# Mutating a minibinder against a phage major tail tube protein

The target is a phage major tail tube protein: MAGTYIDICGPILGATVYSDNILVARDCEFELPEIAPATADIQASGTLSLPIIQLIDNMEATIKKIGVDAGLRKMIQFRSQQLEVRFVQQIVKTNGMTTEIGCKAFIRGIPSKIPGLSGKVGEAVEAEAVYNLLKYQLYADGVEQWCVDRTAGVIRIAGVDYAEKMNSLL

The starting design is a 68-residue minibinder: SNYPFNYSKKEMREIMQEYIETAKILYPGKKEREERIKRMEEILAEVSMNTPEEELMERMLEVVELHN

Computed backbone of the complex, before any changes:
Amino acid sequence: MAGTYIDICGPILGATVYSDNILVARDCEFELPEIAPATADIQASGTLSLPIIQLIDNMEATIKKIGVDAGLRKMIQFRSQQLEVRFVQQIVKTNGMTTEIGCKAFIRGIPSKIPGLSGKVGEAVEAEAVYNLLKYQLYADGVEQWCVDRTAGVIRIAGVDYAEKMNSLL
Amino acid sequence: SNYPFNYSKKEMREIMQEYIETAKILYPGKKEREERIKRMEEILAEVSMNTPEEELMERMLEVVELHN
Repeated sequence: MAGTYIDICGPILGATVYSDNILVARDCEFELPEIAPATADIQASGTLSLPIIQLIDNMEATIKKIGVDAGLRKMIQFRSQQLEVRFVQQIVKTNGMTTEIGCKAFIRGIPSKIPGLSGKVGEAVEAEAVYNLLKYQLYADGVEQWCVDRTAGVIRIAGVDYAEKMNSLL
Repeated sequence: SNYPFNYSKKEMREIMQEYIETAKILYPGKKEREERIKRMEEILAEVSMNTPEEELMERMLEVVELHN
């Protein structure tokens, strides 16, 4: 009988990014935001009707795209975009076997700037796309870890919907 | 114009509106951001379908800059 024990998380084995269901980047670096309480004084006006979404500070995502191609052109369009960041994490089980889990971040974001390009002779060109996020939802191995959706008024963390609890009390 | 985008006038105005609406969602109650959003709204109100295309592009980019 398998005991109760914790698998060891290993390296990320791959990453892809889709924008509006179009593959725009492979083997990219990415930075997904922390989900943090809003700083003080956003509530200084004293309004009791402020949307619950004001309880979470602004979220940004960064994607380092390799190459100047049609994918980059899509990523920098001045429109909100449905981004999906897929990555694979290696898991080393306590019995020594390895397996892989798929992770997906579903993001609705709007570009904050046109990225500058960087490169050196002999290296690929790199562009850093930055997005301000309206929605950030993460799945690991098919299990939702969190969902913050400012448009829908959702703050769900580890299965607990904090916005629903707050709305039921108001 | 050195801009790589081929937006129609209608699209440029839609982009400006989207950035304004998004800023209101992202930054409610932040005083500095409220001033920027007001300026973005003023810019959108100052343009029309009669605004020359190059001028409209410049105004759109100003709205994008103010959003950030």

All structures and effects described here come from computed predictions of the interface, not from measurements.

Trial 1. The starting design is the first parent, the design that mutations are made in and compared with. Glutamate 11 goes to phenylalanine and tyrosine 19 to histidine, both in helix 1. Glu11 only grazes target Arg79, while Tyr19 rests against target Phe78 and Ile110 and hydrogen-bonds to the backbone of Pro111. The pair is computed to be strongly unfavorable, with no reliable binding pose. Histidine may be too short to make tyrosine's contacts, though either mutation could be responsible.

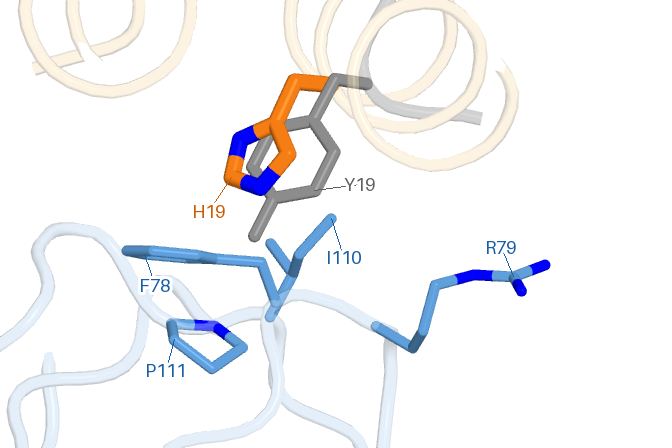
Tyrosine 19 to histidine, with the old side chain in gray, the new one in orange, and target Phe78, Arg79, Ile110 and Pro111 in blue. Dashes in these pictures mark polar contacts in a single prediction; the discussion ignores those that don't recur across predictions.

Trial 2. Leucine 26, a helix 1 residue touching target Asn132 and Leu134, is mutated to phenylalanine. This is computed to be unfavorable. The ring keeps both partners and adds target Ile110, Leu133 and Arg150, but binder Pro28 loses its backbone hydrogen bond to target Gln54, and binder Lys30 leaves target Ile42. The extra bulk may displace the neighboring loop, so touching more residues need not mean a better fit.

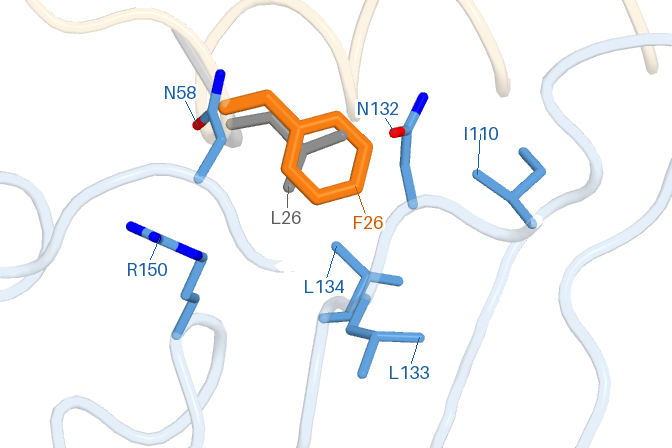
Leucine 26 to phenylalanine, with target Ile110, Asn132, Leu133, Leu134 and Arg150.

Trial 3. In the binder's N-terminal loop, phenylalanine 5 lies against the target's hydrophobic Ile76, Phe78 and Ile114. Changing it to histidine is computed to be unfavorable. His5 finds no lasting partner and the binder shifts, losing contacts with target Arg79, Gln54 and Ile42. A smaller, more polar ring probably suits this greasy patch poorly.

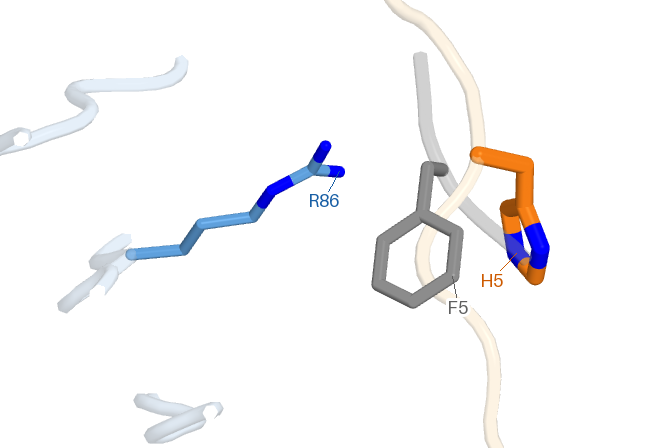
Phenylalanine 5 to histidine, with the parent overlaid on the new pose and target Arg86 drawn.

Trial 4. The same phenylalanine 5, on target Ile76, Phe78 and Ile114, now goes to tyrosine. The computed effect is about neutral, and the parent stays. Tyr5 keeps only Ile114 of those partners, and the binder again loses its hydrogen bond to target Gln54 and its contact with Ile42. A large aromatic ring seems acceptable here, with no evident benefit from the hydroxyl.

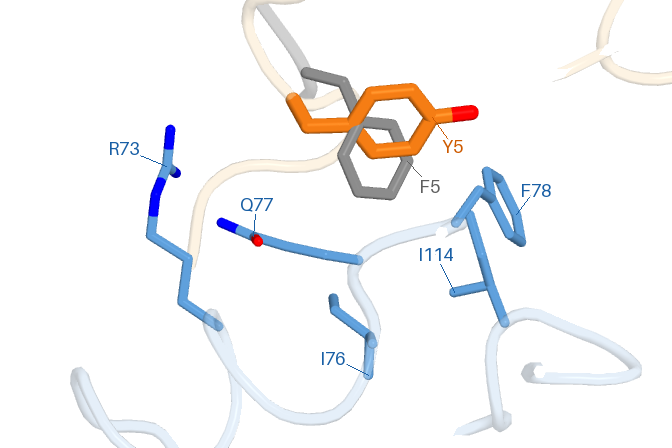
Phenylalanine 5 to tyrosine, with target Ile76, Gln77, Phe78 and Ile114.

Trial 5. Glutamate 18 in helix 1 is changed to tyrosine. The glutamate lies along target Arg79 and Ile110 and hydrogen-bonds to both the side chain and backbone of Ser80. The mutation is computed to be highly unfavorable, leaving the binder's placement uncertain. A carboxylate can accept both hydrogen bonds at once, an arrangement that a bulky phenol is unlikely to reproduce.

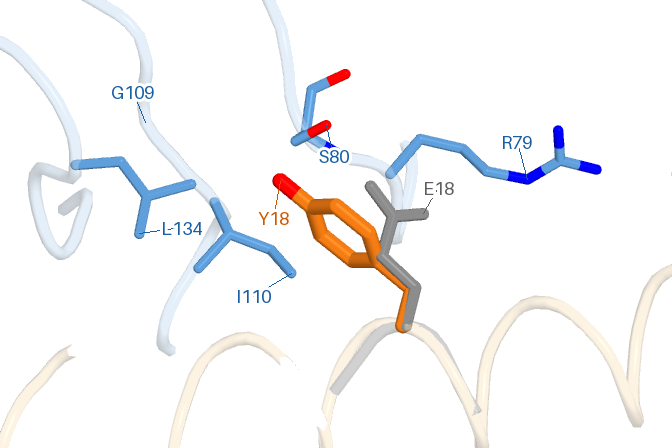
Glutamate 18 to tyrosine, overlaid on the parent's pose, with target Arg79, Ser80 and Ile110.

Trial 6. This trial combines tyrosine 19 to arginine with asparagine 68 to serine. Tyr19 engages target Phe78, Ile110 and Pro111, while the C-terminal Asn68 touches target Ser112 and hydrogen-bonds to its backbone. Together they are computed to be strongly unfavorable, and no dependable pose emerges. As in trial 1, removing an aromatic ring from hydrophobic neighbors is a plausible cause, but the second mutation clouds that reading.

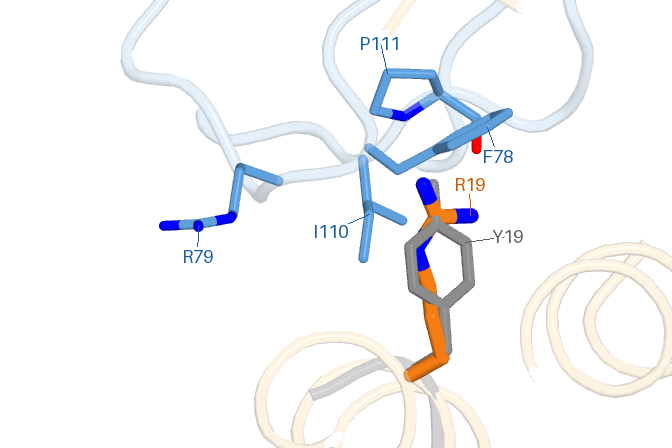
Tyrosine 19 to arginine, overlaid on the parent's pose, with target Phe78, Ile110 and Pro111.

Trial 7. Leucine 26, next to target Asn132 and Leu134, goes to glutamate. The result is computed to be unfavorable, and the binder cannot be placed with confidence. A charged group beside target Leu134 would probably give up surrounding water and get little in return.

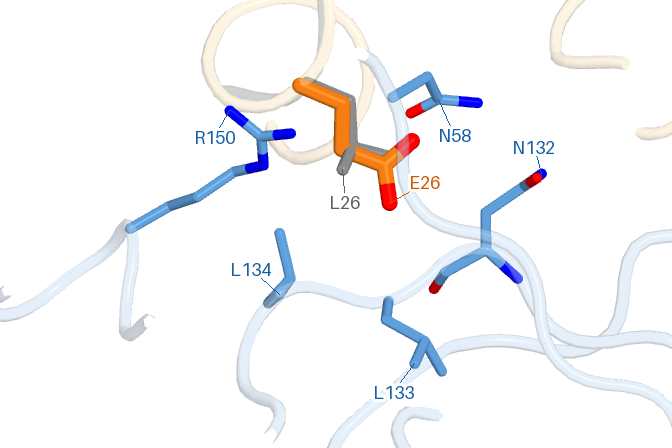
Leucine 26 to glutamate, with target Asn132, Leu134 and Arg150.

Trial 8. Phenylalanine 5 and leucine 26 are both mutated to lysine. The first contacts target Ile76, Phe78 and Ile114, the second target Asn132 and Leu134. This combination is computed to be unfavorable and yields no trustworthy pose. Each mutation puts a charge where a nonpolar side chain met the target, which fits the earlier results at both sites, though their shares cannot be separated.

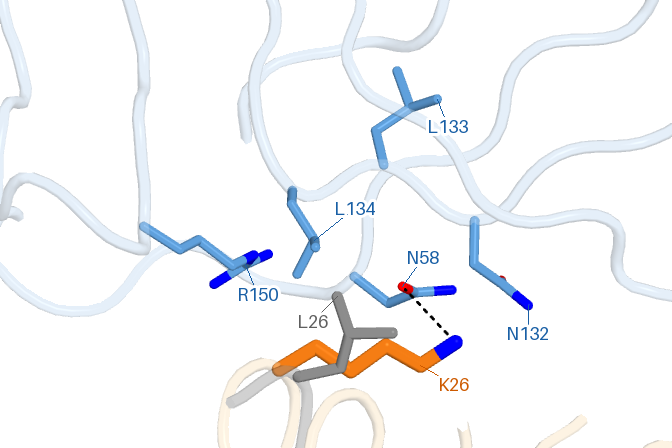
Leucine 26 to lysine, with target Asn132, Leu134 and Arg150.

Trial 9. In helix 3, methionine 60 goes to leucine and histidine 67 to phenylalanine. Met60 touches target Phe78, and His67 hydrogen-bonds to target Asn132. The pair is computed to be favorable and becomes the new parent. Leu60 makes no consistent contact, but Phe67 settles against target Ile110, Ser112 and Asn132. Binder Ile25 and Leu61 also reach target Thr151 and Ile114, respectively, while binder Leu26 leaves Asn132. The phenyl ring's broader packing may outweigh the lost hydrogen bond, although Leu60 could contribute by adjusting how the helix sits.

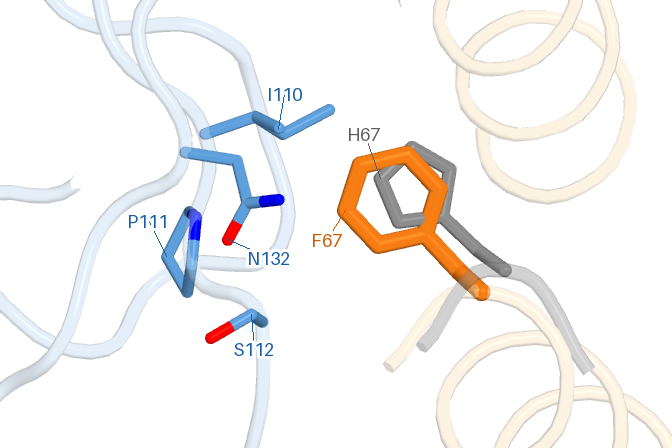
Histidine 67 to phenylalanine, with target Ile110, Pro111, Ser112 and Asn132.

Trial 10. Asparagine 68, which in this parent rests on target Ser112, is changed to glutamine. Computed to be favorable, the mutation is carried forward. Gln68 lies against target Lys113 instead, and binder Val64 picks up that lysine too. Glutamine offers the same amide on a chain one carbon longer, and that reach probably helps the binder's C-terminus meet this target loop.

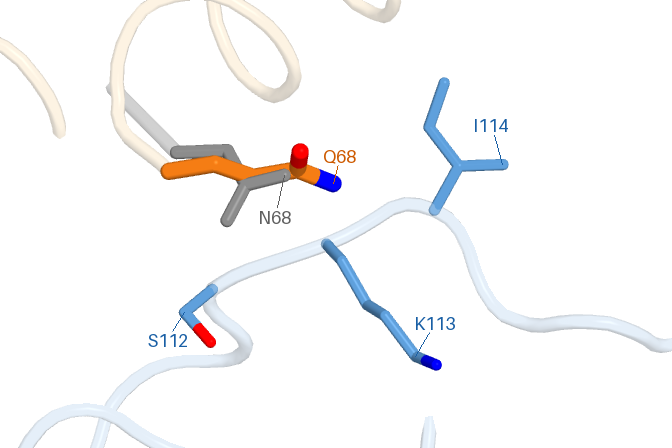
Asparagine 68 to glutamine, with target Ser112, Lys113 and Ile114.

Trial 11. Glutamate 42, in helix 2 and without a regular target partner, goes to lysine. The charge reversal is computed to be roughly neutral and is not kept. Lys42 also stays off the target, which likely explains the indifference, although binder Tyr19 loses its packing against target Pro111.

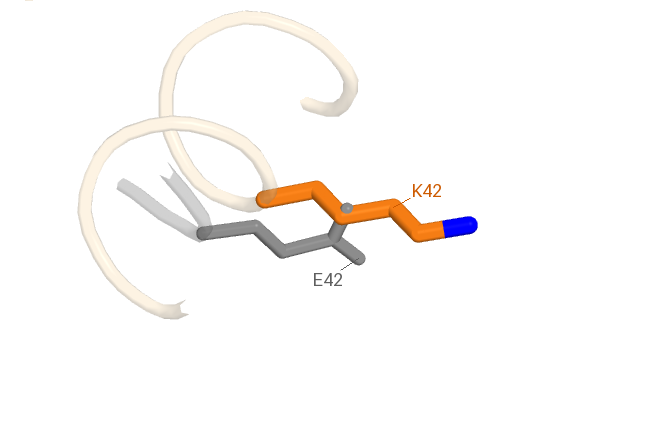
Glutamate 42 to lysine, with no target residue near enough to draw.

Trial 12. Tyrosine 7, in the N-terminal loop, goes to isoleucine, and glutamate 18 to leucine. Tyr7 leans on target Phe78 and hydrogen-bonds to its backbone, while Glu18 bonds to the backbone of target Ser80 and touches Ile110. The computed effect is very unfavorable, with no well-defined pose. Neither new side chain can form a hydrogen bond, so the pair presumably removes polar links that hold the binder in register.

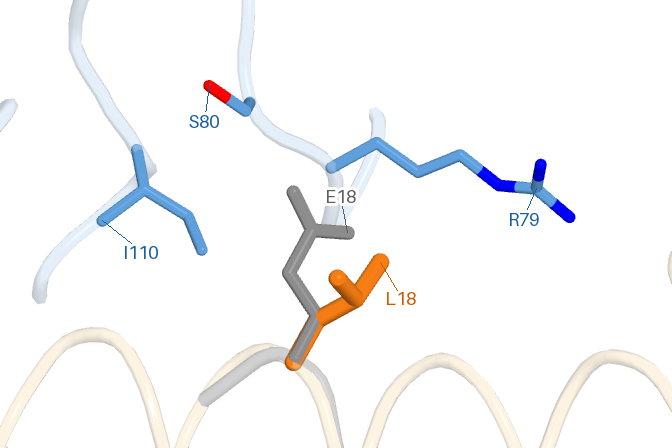
Glutamate 18 to leucine, overlaid on the parent's pose, with target Arg79, Ser80 and Ile110.

Trial 13. Two helix 1 side chains each lose a carbon: glutamate 11 to aspartate and isoleucine 15 to valine. Glu11 brushes target Arg79, and Ile15 sits against target Phe78 and Arg79. The pair is computed to be strongly unfavorable, and the binding pose is unresolved. Valine may leave a gap over Phe78, and both replacements are poorer helix formers, so packing and helix stability could each suffer.

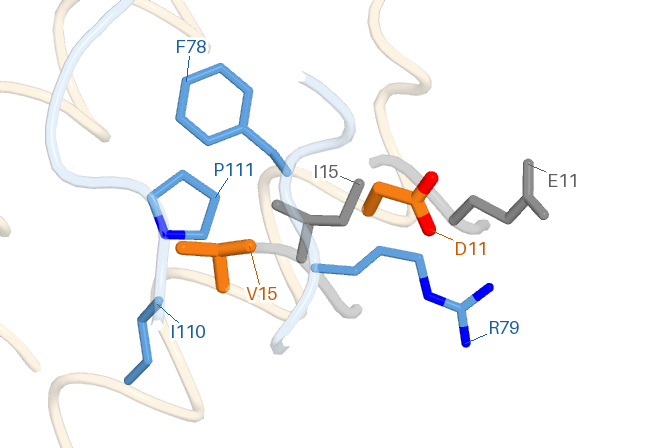
Isoleucine 15 to valine and glutamate 11 to aspartate, with target Phe78, Arg79, Ile110 and Pro111.

Trial 14. Glutamate 18 to glutamine is paired with leucine 61 to proline. Glu18 meets target Ile110 and the Ser80 backbone, while Leu61, in helix 3, covers target Phe78 and Ile114. This is computed to be highly unfavorable, without a reliable placement. Proline tends to break helices, and glutamine lacks the charge that makes glutamate a strong hydrogen bond acceptor. Either could account for the result.

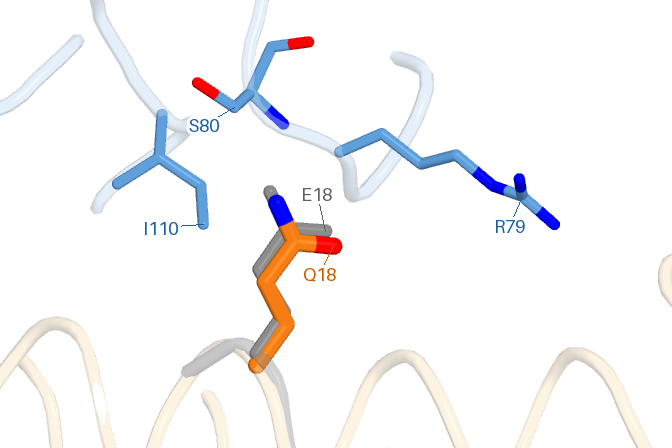
Glutamate 18 to glutamine, overlaid on the parent's pose, with target Arg79, Ser80 and Ile110.

Trial 15. Phenylalanine 5 goes to methionine and tyrosine 7 to phenylalanine. In this parent, Phe5 touches target Ile76, and Tyr7 both contacts target Phe78 and bonds to its backbone. The changes are computed to be very unfavorable, and no convincing pose is found. One removes an aromatic ring and the other a hydrogen-bonding hydroxyl, and the loop may depend on either or both.

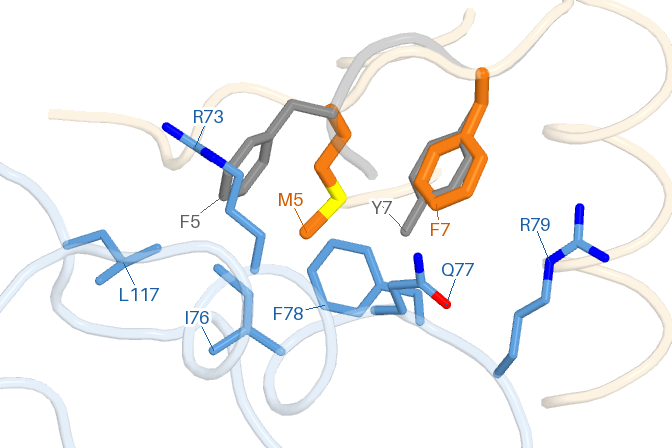
Phenylalanine 5 to methionine and tyrosine 7 to phenylalanine, overlaid on the parent's pose, with target Ile76, Gln77 and Phe78.

Trial 16. Proline 4, a loop residue against target Arg73, goes to leucine, and threonine 22, in helix 1 against target Leu134, goes to isoleucine. The combination is computed to be favorable, and both mutations join the parent. Leu4 only skims target Arg73 and Gln77, whereas Ile22 spans target Ile110 and Leu134. Isoleucine keeps threonine's branched shape but is larger and wholly nonpolar, which should suit these strand residues. Removing the proline may also help by freeing the loop.

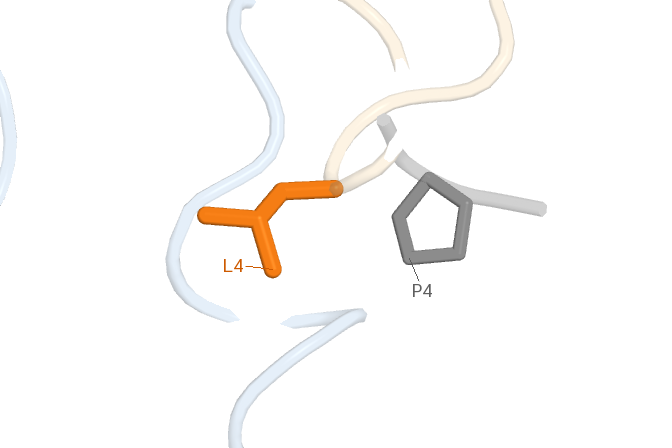
Proline 4 to leucine, with the parent overlaid on the new pose and no target residue near enough to draw.

Trial 17. Leucine 56, a helix 3 residue with no persistent target contact, is mutated to methionine. The swap is computed to be essentially neutral, so the parent is retained. Met56 does not engage the target either, and a similar nonpolar side chain probably serves the fold about as well.

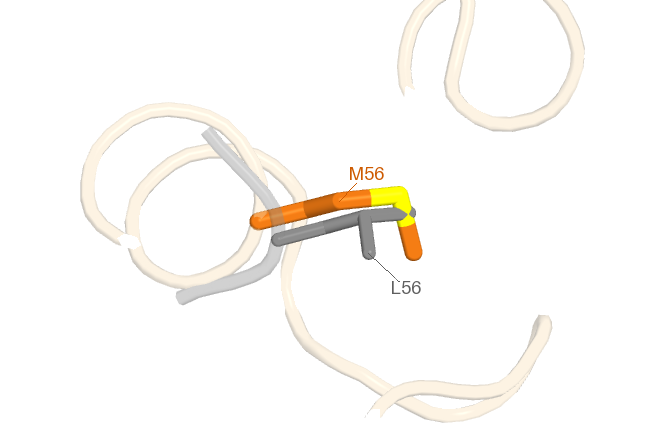
Leucine 56 to methionine, with no target residue close enough to show.

Trial 18. Phenylalanine 5 goes to asparagine and lysine 30 to arginine. Phe5 now rests on target Ile76 and Phe78, while Lys30, in the loop after helix 1, has no stable target partner. The pair is computed to be strongly unfavorable and is dropped. Asn5 comes off the target, and Arg30 only grazes target Ala38, Asp57 and Asn58. Binder Tyr3 and Leu4 move onto the vacated patch, and binder Tyr7 loses its packing and hydrogen bond with target Gln77. This suggests that the loop rearranges without its aromatic anchor, though Arg30 may share the cost.

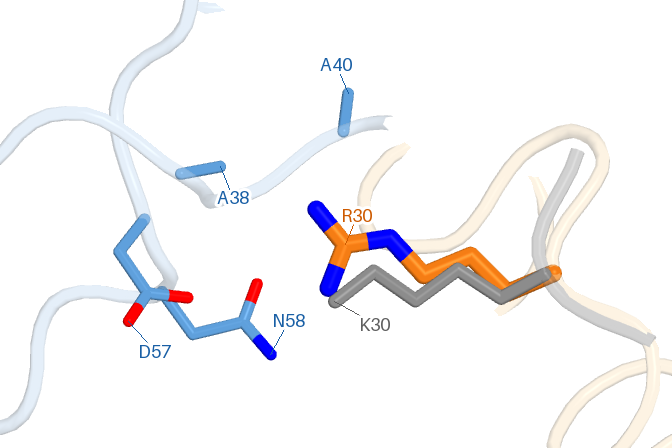
Lysine 30 to arginine, with target Ala38, Ala40, Asp57 and Asn58.

The best design overall comes from trial 16 and is computed to be far more favorable than the start, with a confidently predicted interface. It carries proline 4 to leucine, threonine 22 to isoleucine, methionine 60 to leucine, histidine 67 to phenylalanine and asparagine 68 to glutamine.

Its sequence is: SNYLFNYSKKEMREIMQEYIEIAKILYPGKKEREERIKRMEEILAEVSMNTPEEELMERLLEVVELFQ

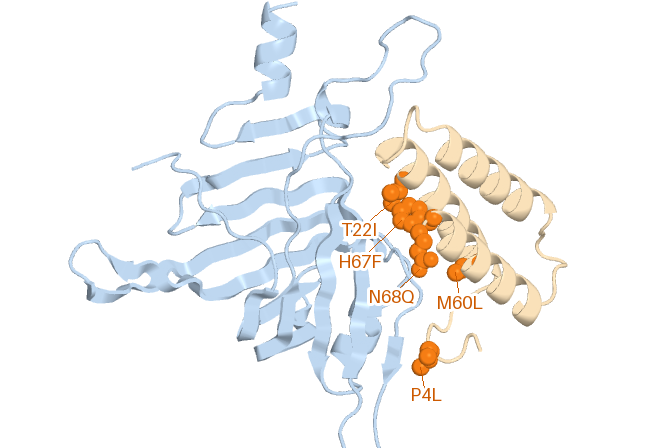
The final complex, with the target in pale blue, the binder in pale orange and the side chains that differ from the start as orange spheres.

The predictions favor a binder that covers two hydrophobic areas of this target. Around target Ile76, Phe78 and Ile114, that means a large aromatic ring at binder position 5, supported by the aliphatic Ile15, Leu61 and Val64. Around target Ile110 and Leu134, it means the binder's nonpolar Ile22, Ile25, Leu26 and Phe67, though Ile22 and Phe67 each arrive alongside another mutation. Binder Tyr19 bridges the two areas.

The favored designs also keep hydrogen bonds to the target's backbone, from binder Tyr7 to Phe78, binder Glu18 to Ser80 and binder Tyr19 to Pro111. At position 68, they prefer glutamine, which reaches target Lys113, over asparagine.

The predictions argue against small polar or charged residues at position 5, charge or an aromatic ring at 26, and tyrosine at 18. Paired mutations also warn, less specifically, against replacing Tyr7 or Tyr19, removing Glu18's charge, shortening Ile15 or putting proline in helix 3. Positions 42 and 56, which lie off the interface, tolerate the changes tried but offer no predicted gain.